# Fitting a nanobody to sirohydrochlorin cobaltochelatase

A protein surface that mixes greasy and charged groups poses a chemical problem: a binder has to cover the nonpolar patches while leaving the polar groups with partners or access to water. Here the target is sirohydrochlorin cobaltochelatase from Pseudomonadota, possibly a single domain of it, and the binder is a nanobody. All structures and outcomes come from prediction, so real binding may differ.

Target sequence: MTHDRAVVLFGHGARDPAWAQPMERVRDTLRALAPELGVELAFLEFLAPTLDEAIDALVAHGARRIVIVPMFIARGGHLKNDLPKLVAAACERHPGCEIVQVLAVGEAEPVVAAMASYARQCAMEGDG

Starting nanobody: QVQLVESGGGPVEAGGSLRLSCAASGRTSDYHAMAWFRQAPGKEREFLSVLDLIADTTSIADSVKGRFTMSRDPAKITVYLQMNGLKPEDTAVYYCAAARAWSYRSYNLEGFYEDWGQGTQVTVSS

Co-folded model of the target and the binder:
């Protein structure tokens, strides 16, 4: 299956593969909502694929526009130091593909609202 | 609600210099790109420069390279455009723009930007 548009859900990774389970749930949910999108995970460390590997595979399968969604609460050192370099290198390897880095999920308004609603719900349960 | 406000425009003689500034207010800490564009009467908006606020790097359009320099105030979300060797053809309204995304292919396109200032007029006389 070829996809002209794709999303990479980019996370840090960890030695324990279970760390990625929430990201896998997001991937599967997004694939069901938008089967026309290529959706892949990628990791900075410890887990496969790396960002480079995920981007290269998506382009090989027809992607001409890739959105990188950083799966982070906030903009930290990795998003400031590592991700721009990886994105720049990918752009040079793939001049026919537009690669866009968007806000980290923790900075997106719908996610902020959902996290606040969840926290409020937890605080109100059991009304002590 | 974000507001971008340009200042520093005005009349200037050919060969002169101006420094434009763009101050951002509101929720602006997550900006990734800030850029300068200009629009001369009857023409499309022209990309001039962009600052990658995360990598702290700039790109300048070839048409103004060597004459225009973009910089930022490290303490706040304010960017500057230093314009030297001004020519009558630099006469235009100058716009500041900002986006919360980054694309190496699209940073020079006006449609890439989410927030825009109202512009400041630069008029270069001979």
């Amino acid at each position: 299956m070829t996809h002209d548009r794709a999303v990479v859900l980019f996370g840090h990774g960890a030695r324990d593969p279970a760390w990625a389970q929430p990201m896998e749930r997001v991937r599967d949910t997004l694939r069901a909502l938008a089967p026309e999108l290529g959706v892949e995970l990628a990791f900075l460390e410890f887990l496969a694929p790396t960002l480079d590997e995920a981007i290269d595979a998506l382009v090989a399968h027809g992607a001409r526009r890739i959105v990188i969604v950083p799966m982070f609460i906030a903009r930290g050192g990795h998003l400031k130091n590592d991700l721009p370099k990886l994105v720049a290198a990918a752009c040079e390897r793939h001049p026919g593909c537009e690669i866009v880095q968007v806000l980290a999920v923790g900075e997106a308004e719908p996610v902020v609202a959902a996290m606040a609603s969840y926290a409020r719900q937890c605080a109100m349960e059991g009304d002590g | 609600q974000v507001q971008l406000v340009e200042s520093g425009g005005g009349p200037v003689e050919a060969g002169g210099s101006l420094r434009l500034s763009c101050a951002a207010s509101g929720r602006t800490s997550d900006y990734h790109a800030m850029a300068w564009f200009r629009q001369a009467p009857g023409k499309e908006r022209e990309f001039l420069s962009v600052l990658d606020l995360i990598a702290d790097t700039t790109s300048i359009a070839d048409s103004v390279k060597g004459r225009f320099t973009m910089s930022r105030d490290p303490a706040k979300i304010t960017v500057y455009l230093q314009m030297n060797g001004l020519k009558p053809e630099d006469t235009a309204v100058y716009y500041c723009a900002a986006a919360r995304a980054w694309s190496y292919r699209s940073y020079n396109l006006e449609g890439f930007y989410e927030d825009w200032g109202q512009g400041t007029q630069v008029t270069v006389s001979s």

Residues are numbered sequentially along each chain, without an antibody numbering scheme. At the start, CDR1 and CDR2 meet the target's R75, while CDR3 reaches along the strand from E98 to Q101 and onto the helix bearing V87, A88 and C91. Each candidate swaps nanobody residues in the template, the best design so far, and is compared with it.

## 1. H32F/I54V

Swapping H32F in CDR1 and I54V in CDR2 gives a predicted gain. H32 packs against the target's Q101, whereas F32 also covers V102 and L103, nonpolar neighbours that suit a phenyl ring. V54 only grazes R75 and K80, where I54 rested firmly. The binder's S29 and Y31 lose hydrogen bonds to R75, D30 eases off L103, and R105 settles against P95. This candidate alone cannot apportion the credit, but it becomes the template.

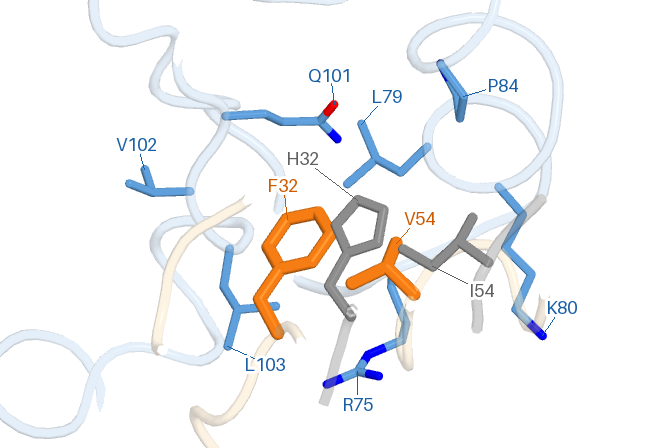
H32F and I54V near target R75, K80 and Q101 to L103, with old side chains gray, new ones orange and target residues blue. The close-ups each come from a single predicted structure, whose polar contacts are dashed; only those that persist from model to model count as bonds in the text.

## 2. R100G

R100G, in CDR3, ranks far worse. The arginine merely brushes the target's V102 and L103, yet with glycine the model finds no reliable placement for the binder. Such light contact explains little; glycine may make the loop too flexible.

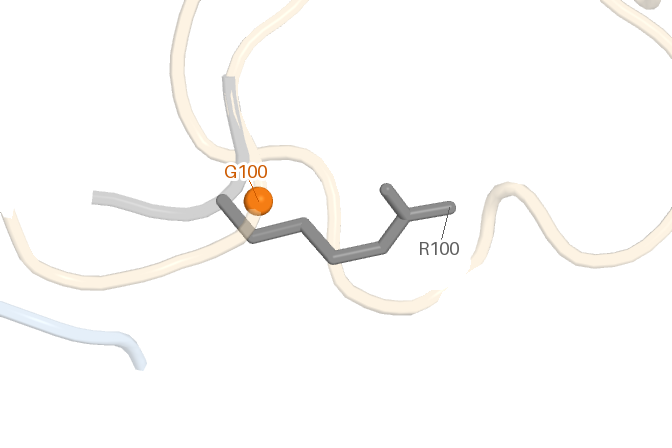
R100G laid onto the template's pose, with no target residue close enough to draw.

## 3. R105H

With R105H in CDR3, the nanobody is predicted to bind worse. Arginine lies against the target's P95, while histidine rests on C91 instead. The long, flexible side chain probably suits this spot better than a short ring.

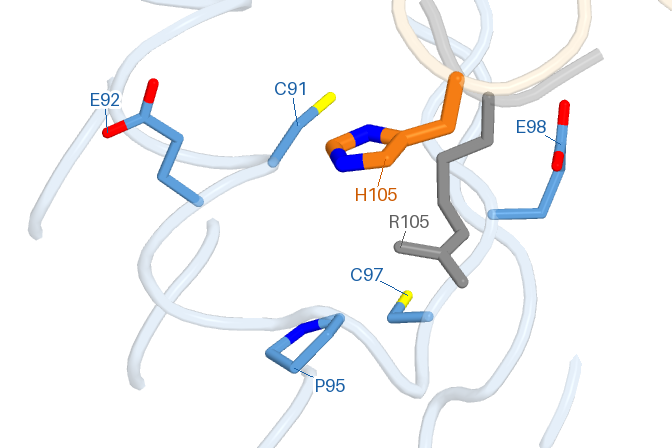
R105H beside target C91, P95 and E98.

## 4. A101Q

The CDR3 swap A101Q brings a predicted loss. Alanine lightly touches the target's V100, Q101 and V102, and the glutamine version has no dependable pose. There may be little room for a larger, polar group so near the strand.

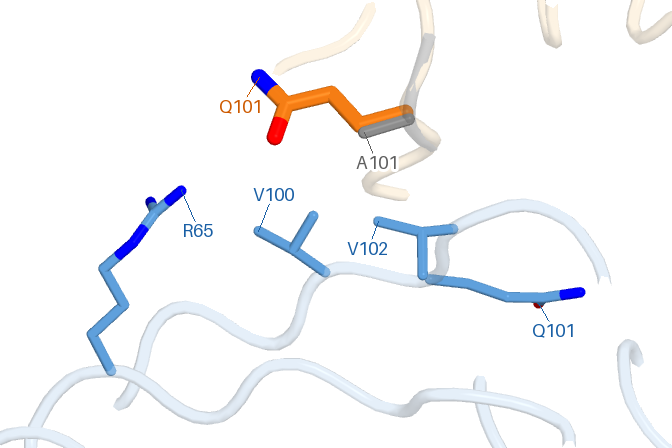
A101Q near target V100, Q101 and V102.

## 5. V54I

Restoring isoleucine with V54I leaves the ranking about level. I54 packs on the target's R75, K80 and L103, which valine only skims, and the binder's S29 regains its backbone hydrogen bond to R75. These additions bring no clear benefit, so V54 stays. Because this candidate is the starting design with only H32F, it points to phenylalanine as the source of the first gain.

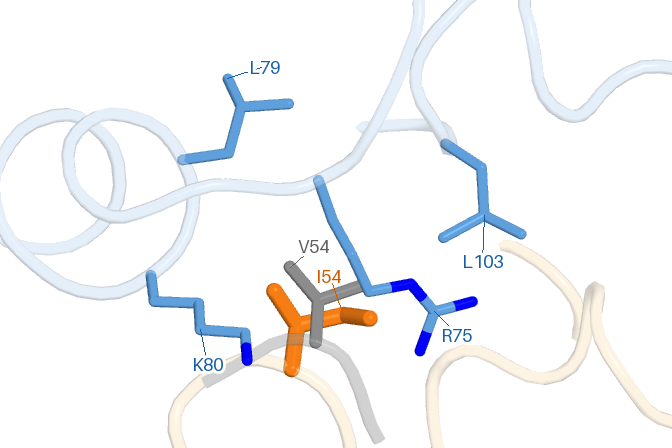
V54I among target R75, L79, K80 and L103.

## 6. Y104V

A large predicted loss follows Y104V in CDR3. Tyrosine lies across the target's V87, A88 and C91 and hydrogen-bonds to the backbone of P84. With valine, no convincing complex emerges, presumably because it is too short to cover the helix and lacks a hydroxyl.

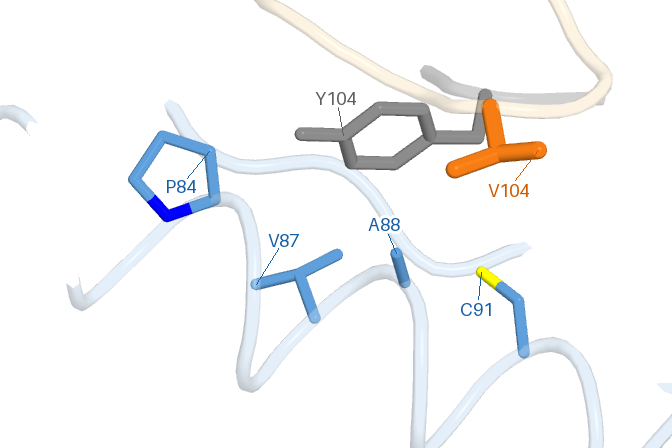
Y104V facing target P84, V87, A88 and C91.

## 7. D30E

D30E, in CDR1, ranks better. Aspartate makes only glancing contact with the target's L103 and E107, while glutamate hydrogen-bonds to the backbone of E109. The charge is unchanged, so the extra reach is the likely benefit. E30 joins the template.

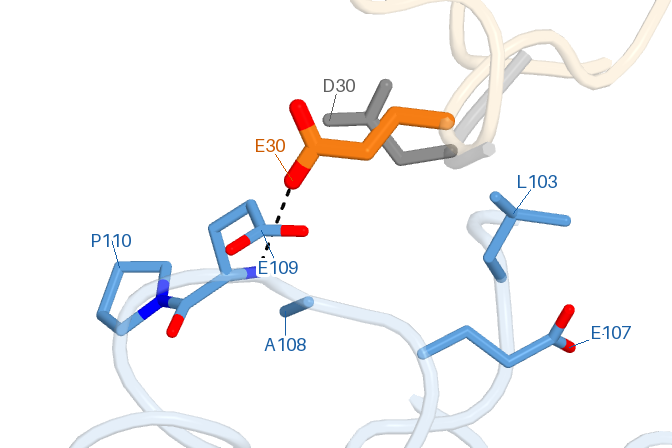
D30E near target L103, E107 and E109.

## 8. V54G

The candidate carrying V54G is predicted to bind far worse. Valine sits lightly against the target's R75, L79, K80 and L103, and without it the binder's position becomes uncertain. Since valine and isoleucine perform alike, a branched nonpolar side chain seems useful here, either to fill space or to steady CDR2.

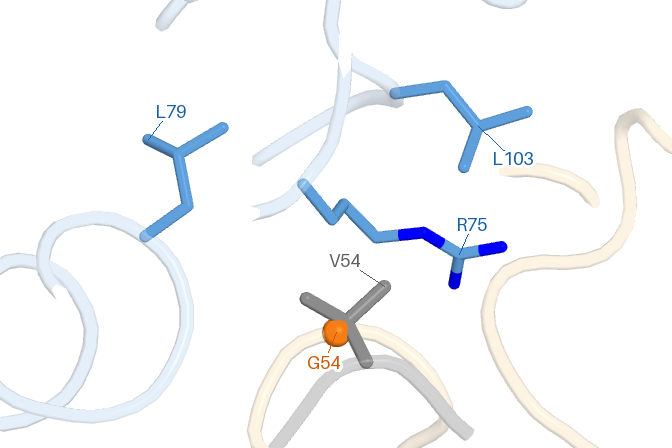
V54G beside target R75, L79 and L103.

## 9. Y107V

Y107V, in CDR3, yields a predicted gain and is carried forward. Neither residue keeps a lasting contact with the target, so the interface offers no explanation. An effect on loop shape is possible.

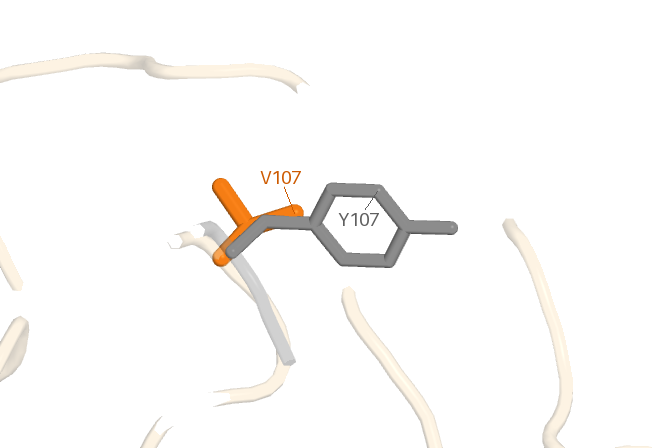
Y107V, with no target residue close enough to draw.

## 10. L109K

For L109K, also in CDR3, the ranking hardly moves. Neither leucine nor lysine steadily touches the target, which may be why the added charge is tolerated. The template keeps leucine.

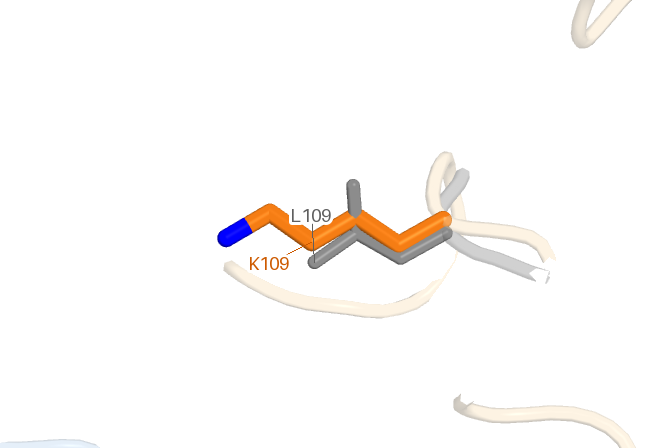
L109K, with no target residue within drawing range.

## 11. Y31I

With Y31I in CDR1, predicted binding improves. Tyrosine only grazes the target's R75 and L103, whereas I31 forms a backbone hydrogen bond with R75. An isoleucine side chain cannot hydrogen-bond, so it probably helps by positioning the main chain. The binder's E30 loses its bond to E109, but the candidate still becomes the template.

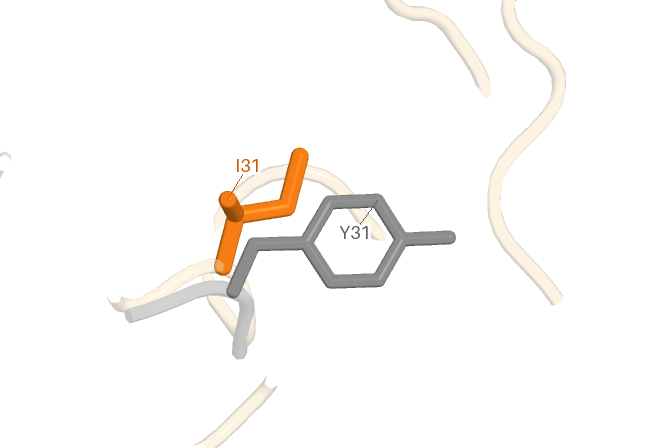
Y31I, shown without target residues because none is close enough.

## 12. W102N

W102N, in CDR3, ranks far below the template. The backbone of W102 hydrogen-bonds to the backbone of the target's Q101, and the asparagine version cannot be placed with confidence. Asparagine has the same main-chain groups, which suggests that the bulky indole helps hold them in position.

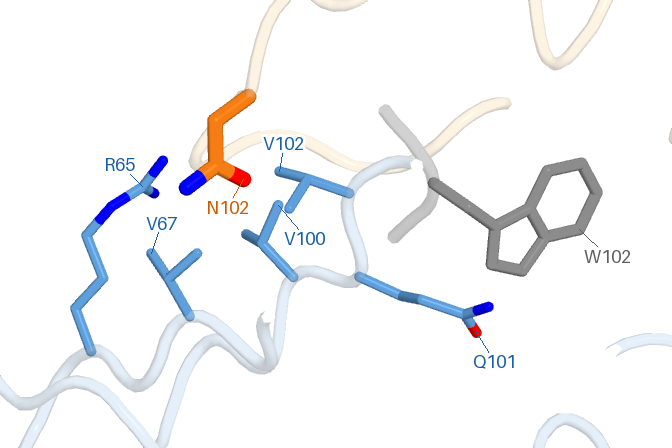
W102N laid onto the template's pose, near target R65, V67 and V100 to V102.

## 13. F32S

The CDR1 swap F32S produces a large predicted loss. Phenylalanine covers the target's Q101, V102 and L103, while serine leaves no trustworthy pose. A small polar group presumably leaves this patch bare.

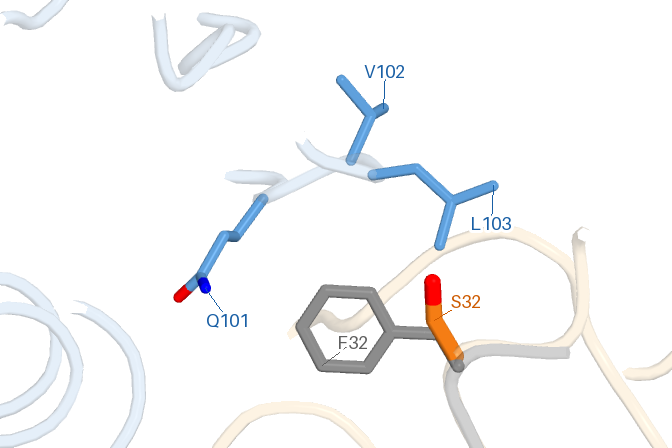
F32S opposite target Q101, V102 and L103.

## 14. E30F/F32L

Together in CDR1, E30F/F32L rank far worse. F30 packs on the target's L103 and E109, removing the like-charge encounter between E30 and E109. L32 keeps V102 and L103 but loses Q101. Elsewhere, the binder's S29 gains a backbone hydrogen bond to R75, and V54 loses its packing there. Reduced coverage at position 32 could be responsible, but neither swap is tested alone.

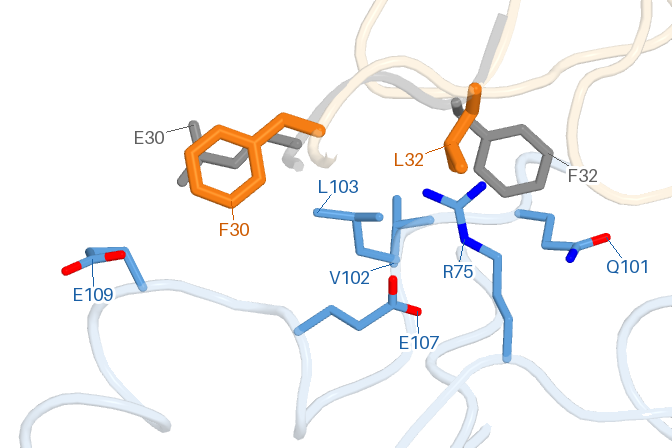
E30F and F32L near target R75, Q101 to L103, E107 and E109.

## 15. S29R/S103P

Pairing S29R in CDR1 with S103P in CDR3 gives a steep predicted loss. S29 lightly touches the target's R75, L103, E107 and E109, and S103 hydrogen-bonds to E98. The candidate has no reliable pose. Proline removes a hydroxyl and constrains the backbone, while arginine adds bulk, so either could be at fault.

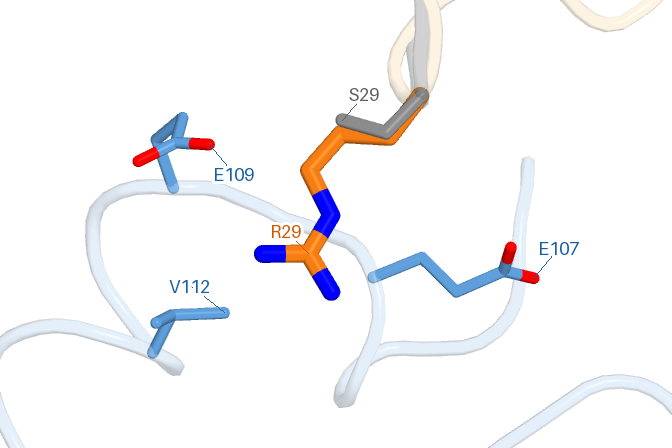
S29R laid onto the template's pose, near target E107, E109 and V112.

## 16. L53I/Y104H

With L53I in CDR2 and Y104H in CDR3, the nanobody is predicted to bind worse. L53 makes a backbone hydrogen bond with the target's R75, which I53 scarcely touches. H104 still packs on V87, A88 and C91 but lacks tyrosine's bond to P84. Either missing bond could contribute.

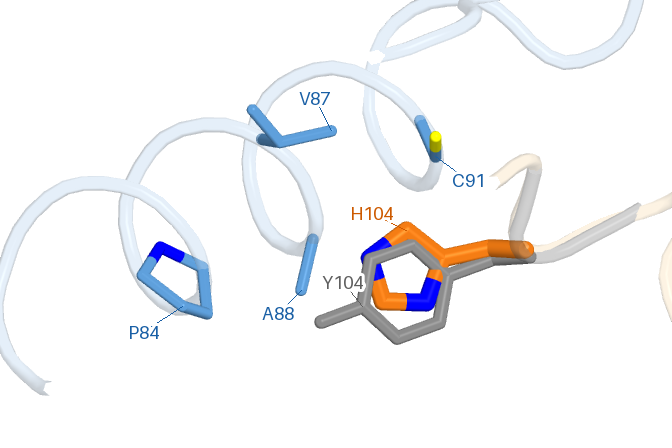
Y104H beside target P84, V87, A88 and C91.

## What the predictions favor

The best design is candidate 11, carrying D30E/Y31I/H32F/I54V/Y107V. It ranks far better than the start, and its interface is predicted with confidence.

Final nanobody: QVQLVESGGGPVEAGGSLRLSCAASGRTSEIFAMAWFRQAPGKEREFLSVLDLVADTTSIADSVKGRFTMSRDPAKITVYLQMNGLKPEDTAVYYCAAARAWSYRSVNLEGFYEDWGQGTQVTVSS

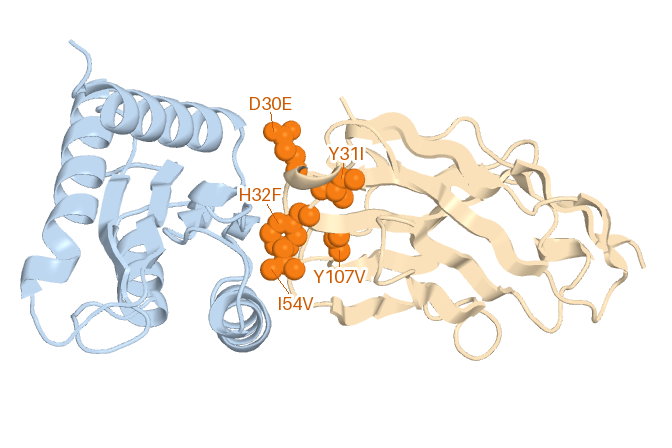
The final complex, with the target pale blue, the binder pale orange and side chains that differ from the start as orange spheres.

The predictions favor large rings at the centre of the binder's interface: F32 over the target's Q101 to L103, W102 where the backbone pairs with Q101, and Y104 on the helix, with its hydroxyl available to the P84 backbone. Position 54 suits valine or isoleucine near R75 and L79.

Around this core, the binder's I31 and L53 make backbone hydrogen bonds with R75, S103 and S106 bond to E98, and R105 rests on P95. Glutamate is preferred to aspartate at 30, although it ends up near the like charge of E109. Valine is preferred to tyrosine at 107 for reasons the contacts do not reveal.

The changes to avoid are small replacements for the rings at 32, 102 and 104, glycine at 54 or 100, glutamine in place of the compact A101, and histidine at 105.